# An antibody Fv against a bacterial aldehyde dehydrogenase

The binder covers a helical surface of a bacterial aldehyde dehydrogenase, where acidic and other polar side chains lie alongside exposed hydrophobic ones. All structures are computed, as is each verdict on whether a mutation strengthens, weakens or maintains binding.

Target sequence: MNISDETTAKEAIDMWRSKAPKEQLRRIRQAIETLELNQMHYENRGNEKGVIRSENAIDILSQRRMEIESEL

Starting Fv: VH: EVQLVQSGAEVKKPGSSVKVSCKASGYTFTVKLIHWVRQAPGQGLEWIGEIDPKSGTTKYNQKFKDRATLTVDKSTSTAYMELSSLRSEDTAVYYCARDPSYTRPGLFFVWGQGTLVTVSS VL: DIQMTQSPSSVSASVGDRVTITCKASQSISNYLAWYQQKPGKSPKLLIYKANNLMTGVPSRFSDSGSGTDFTLTISSLQPEDFATYFCQQLQSYPWTFGGGTKVEIK

HC and LC mark the binder's heavy and light chains. Numbering runs sequentially along each chain and follows no antibody scheme. Each mutant is built on the current lead, initially the starting Fv, and compared with it.

## CDR-H3 and the neighbouring LC framework

The first mutant combines HC Tyr102 to Phe, HC Thr103 to Leu and LC Tyr49 to Asn, and computed binding goes down. In the lead, HC Thr103 and the backbone of HC Tyr102 hydrogen-bond to target Glu36, while LC Tyr49 lies against target Leu37, Met40 and His41. The mutant cannot be placed reliably, and no single mutation can be blamed.

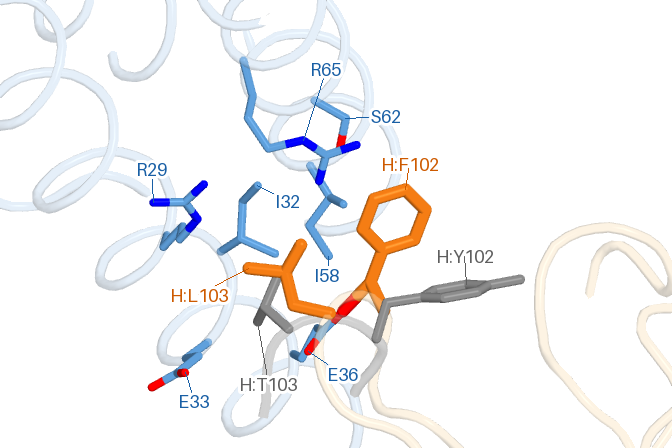
HC Thr103 to Leu and Tyr102 to Phe near target Ile32, Glu36 and Arg65, with old side chains gray, new ones orange and target residues blue. The close-ups each come from a single predicted structure, whose polar contacts are dashed; the discussion ignores those that don't recur across predictions.

HC Arg104 to Tyr lowers computed binding. The arginine rests against target Glu33, and a neutral ring may suit that acidic neighbour less well, but the mutant's pose is too uncertain to tell.

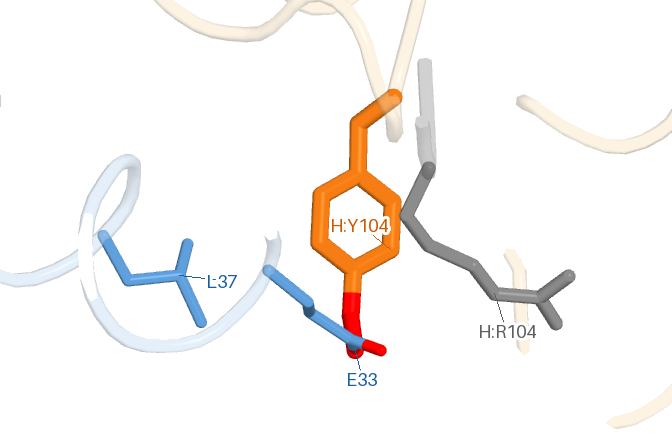
HC Arg104 to Tyr, with target Glu33 and Leu37.

With HC Arg104 to Ser, computed binding holds about level. Serine still touches target Glu33 and adds a hydrogen bond to it, perhaps offsetting the lost charge. The lead keeps arginine.

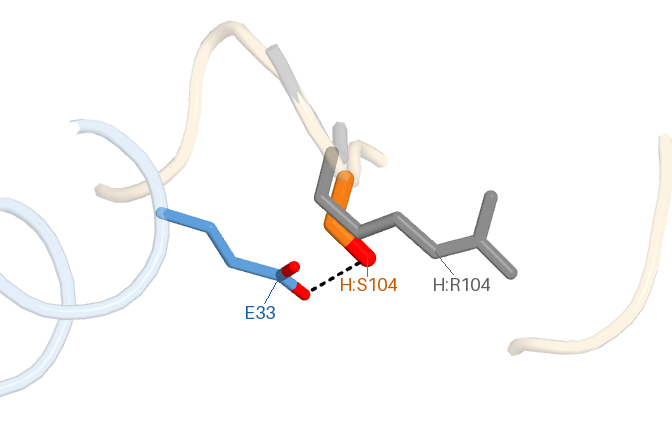
HC Arg104 to Ser beside target Glu33.

HC Ser101 to Asn leaves computed binding essentially unchanged. Serine hydrogen-bonds to target Glu36, whereas asparagine only grazes Glu36 and Leu37, suggesting that this bond is dispensable. Serine stays.

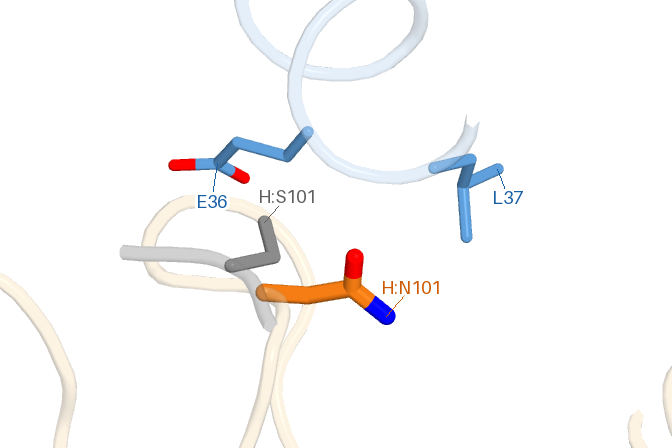
HC Ser101 to Asn, with target Glu36 and Leu37.

Computed binding goes down for LC Tyr49 to Gly. This framework tyrosine covers target Leu37, Met40 and His41 and hydrogen-bonds to the histidine. Glycine has no side chain to do either job, a plausible cause, though no dependable pose emerges.

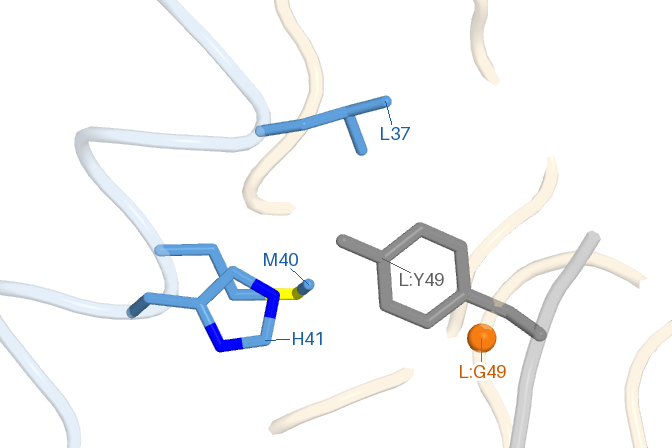
LC Tyr49 to Gly, overlaid on the lead's pose, with target Leu37, Met40 and His41.

HC Thr103 to Ile sends computed binding sharply up. Threonine touches target Ile32 and hydrogen-bonds to Glu36. Isoleucine reaches across target Arg29, Ile32, Glu33, Glu36 and Arg65, with a backbone hydrogen bond to Glu36. The larger hydrophobic group probably fits better against Ile32 and the carbon stems of its charged neighbours. Elsewhere, LC Thr56 gains a hydrogen bond to target Arg45. This mutant becomes the current lead.

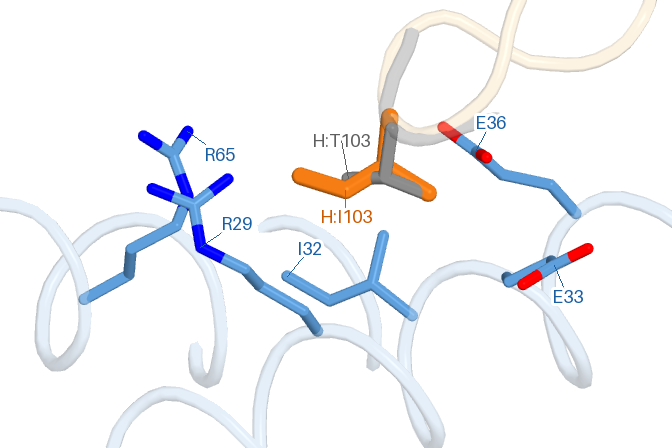
HC Thr103 to Ile among target Arg29, Ile32, Glu33, Glu36 and Arg65.

For LC Tyr49 to Ile, computed binding falls steeply. Isoleucine retains target Leu37 but loses Met40 and His41, including the hydrogen bond, so hydrophobicity without tyrosine's reach appears insufficient. A new salt bridge between HC Arg104 and target Glu33 does not compensate.

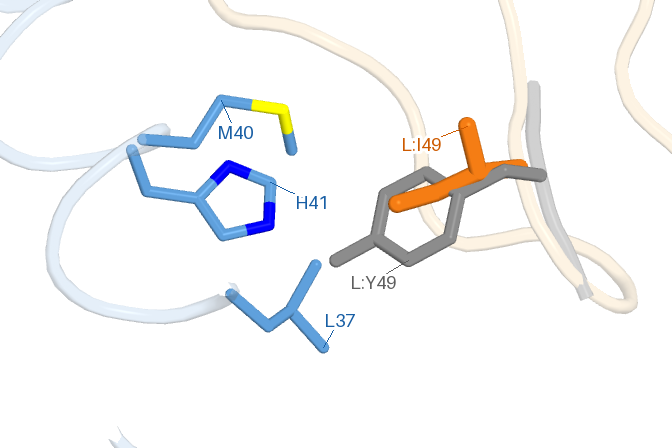
LC Tyr49 to Ile, with target Leu37, Met40 and His41.

## CDR-H1

HC Val31 to Arg raises computed binding. Valine only brushes target Glu55, while arginine lies against it and forms salt bridges with Glu55 and Asp59. Its length and positive charge seem well matched to this acidic patch. The mutation joins HC Ile103 in the current lead.

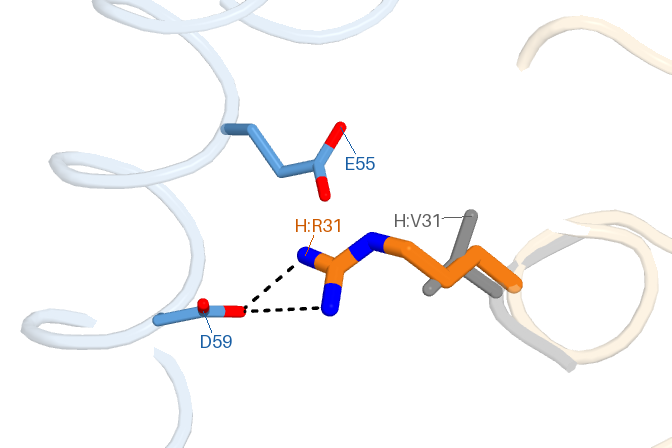
HC Val31 to Arg, with target Glu55 and Asp59.

## Along the target helix from Glu33 to His41

With HC Pro100 to Phe, computed binding goes far down. Proline sits against target Met40, and phenylalanine extends that contact to Glu36 and Gln39. However, HC Ile103 loses its packing and backbone hydrogen bond with target Glu36. The bulky ring seems to make its contacts at the expense of the rest of CDR-H3.

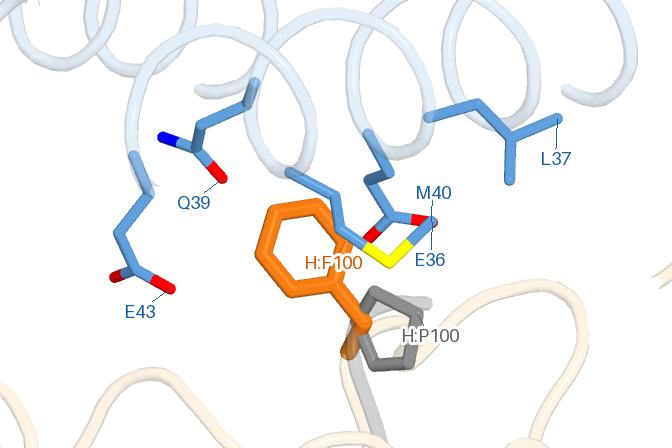
HC Pro100 to Phe near target Glu36, Gln39 and Met40.

HC Arg104 to Leu brings a large drop in computed binding. Leucine contacts target Leu37 instead of Glu33, while HC Pro100 loses target Met40 and HC Ser101 loses target Glu36. Settling against a hydrophobic neighbour may pull the loop out of position.

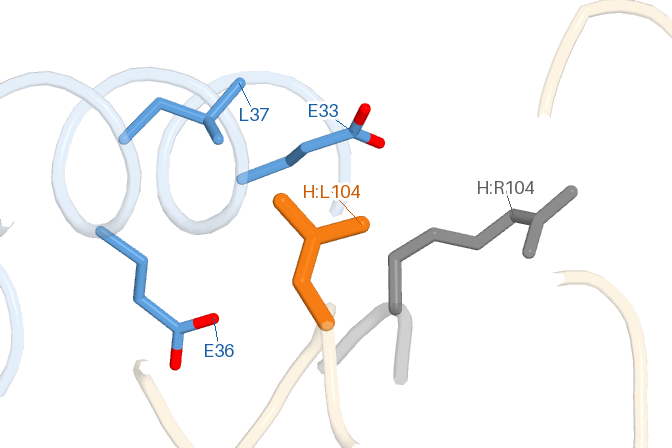
HC Arg104 to Leu, with target Glu33, Glu36 and Leu37.

LC Tyr49 to Phe takes computed binding sharply down. The ring still covers target Leu37 and Met40, but the hydrogen bond to His41 disappears. Because only the hydroxyl is removed, that bond is the likeliest explanation.

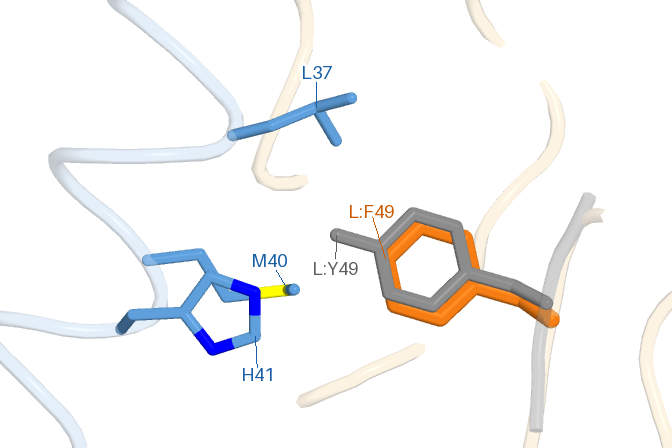
LC Tyr49 to Phe, with target Leu37, Met40 and His41.

HC Arg104 to Ser comes up again, now in the lead carrying HC Arg31 and Ile103, and computed binding goes down. Like arginine, serine touches target Glu33, but this time it forms no hydrogen bond, which may leave the lost charge uncompensated. A mutation that is neutral in one background can be costly in another.

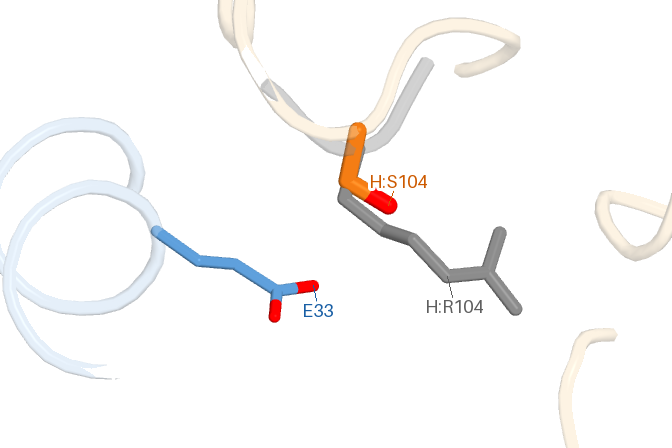
HC Arg104 to Ser next to target Glu33.

## The HC loops and target Glu36, Met40 and Arg65

The next mutant combines HC Thr28 to Glu, HC Pro100 to Ser and HC Tyr102 to Trp, and computed binding goes up. HC position 28 has no stable target contact before or after. Serine preserves proline's contact with target Met40. Tryptophan keeps the backbone hydrogen bond to target Glu36 and adds packing against Arg65, whose positive charge could favor a broad aromatic face.

Elsewhere, HC Lys32 gains a salt bridge to target Glu36, HC Phe109 meets target Glu43, and LC Thr56 gains a hydrogen bond to target Asn44. The credit cannot be divided among the mutations, and all three enter the current lead.

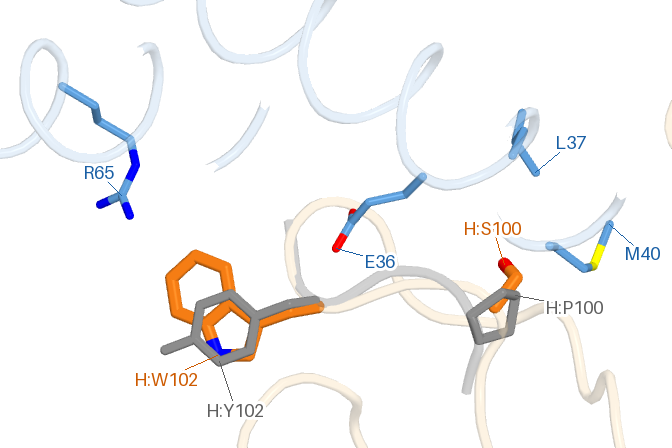
HC Pro100 to Ser and Tyr102 to Trp, with target Glu36, Leu37, Met40 and Arg65.

Computed binding drops heavily with HC Trp102 to Glu. The backbone bond to target Glu36 survives, but the contact with Arg65 is lost despite the complementary charge. Losing the ring probably matters, as may placing an acid near Glu36.

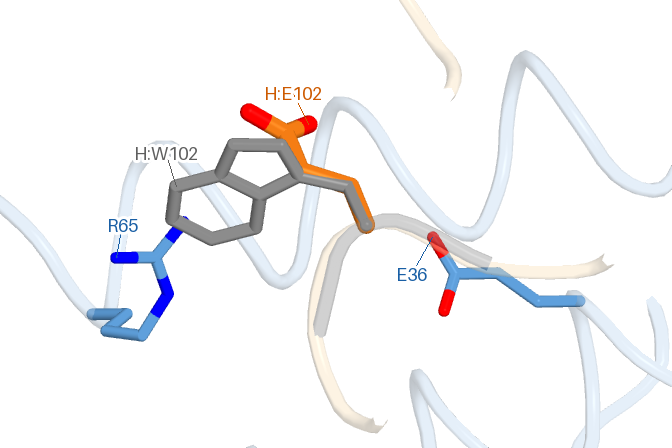
HC Trp102 to Glu, with target Glu36 and Arg65.

HC Ser100 to Trp drives computed binding far down. Where serine touches target Met40, tryptophan also reaches Glu33, Glu36 and Leu37. Meanwhile, HC Lys32 loses its salt bridge to target Glu36, HC Trp102 leaves target Arg65, and HC Ile103 leaves target Glu33. As with phenylalanine, bulk here appears to displace the neighbours.

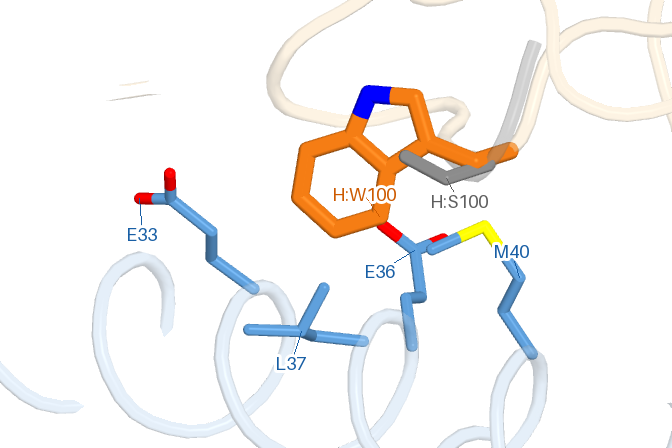
HC Ser100 to Trp among target Glu33, Glu36, Leu37 and Met40.

After HC Ile103 to Val, computed binding is much lower. Valine keeps target Arg29 and Ile32 but loses Glu33 and Glu36, including the backbone hydrogen bond. Valine and threonine are similar in size and both trail isoleucine, suggesting that its extra carbon helps seat the loop.

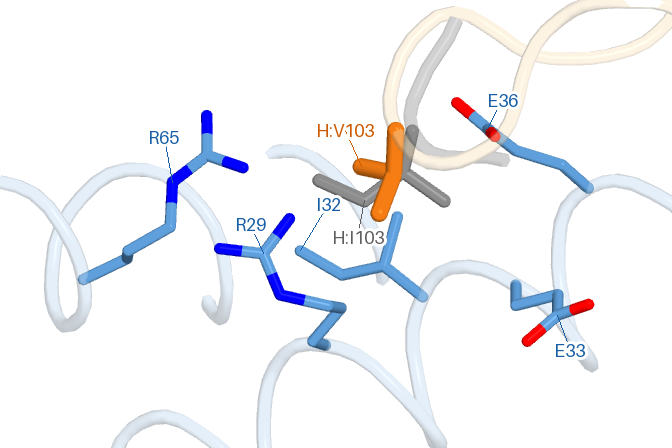
HC Ile103 to Val near target Arg29, Ile32, Glu33 and Glu36.

## CDR-L2 and the HC loops

HC Arg31 to Asn, HC Arg104 to His and LC Thr56 to Ala come together, and computed binding goes steeply down. In the lead, HC Arg31 pairs with target Glu55 and Asp59, HC Arg104 touches target Glu33, and LC Thr56 hydrogen-bonds to target Asn44 and rests against Arg45. The mutations remove positive charge and a hydroxyl, but the pose is unreliable and their effects cannot be separated.

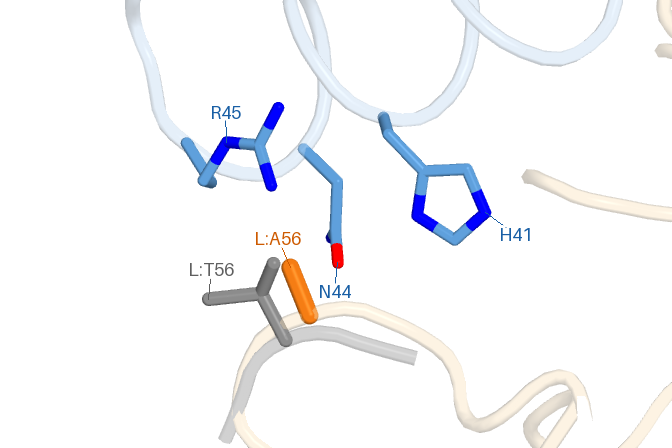
LC Thr56 to Ala, overlaid on the lead's pose, with target His41, Asn44 and Arg45.

## The whole interface

The best design carries HC Thr28 to Glu, Val31 to Arg, Pro100 to Ser, Tyr102 to Trp and Thr103 to Ile, with the LC unchanged. Its computed binding is far above that of the start, and its interface is predicted with confidence.

Final Fv: VH: EVQLVQSGAEVKKPGSSVKVSCKASGYEFTRKLIHWVRQAPGQGLEWIGEIDPKSGTTKYNQKFKDRATLTVDKSTSTAYMELSSLRSEDTAVYYCARDSSWIRPGLFFVWGQGTLVTVSS VL: DIQMTQSPSSVSASVGDRVTITCKASQSISNYLAWYQQKPGKSPKLLIYKANNLMTGVPSRFSDSGSGTDFTLTISSLQPEDFATYFCQQLQSYPWTFGGGTKVEIK

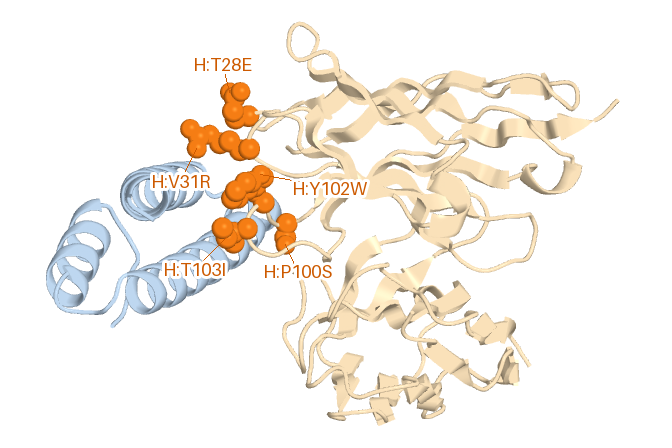
The final complex, with the target pale blue, the binder pale orange and side chains that differ from the start as orange spheres.

Against this target, the predictions favor isoleucine at HC 103 over target Ile32, arginine at HC 31 facing target Glu55 and Asp59, and tyrosine at LC 49, with its ring on target Leu37 and Met40 and its hydroxyl available to His41. They also favor a compact residue at HC 100, an aromatic one at HC 102 near target Arg65, and arginine at HC 104 beside target Glu33. HC 101 tolerates serine or asparagine in the starting background.

They disfavor large rings at HC 100, glutamate at HC 102, shorter side chains at HC 103, leucine or tyrosine at HC 104, and every replacement tried at LC 49. Extra contacts from one side chain appear to help only when the rest of CDR-H3 stays seated around target Glu36.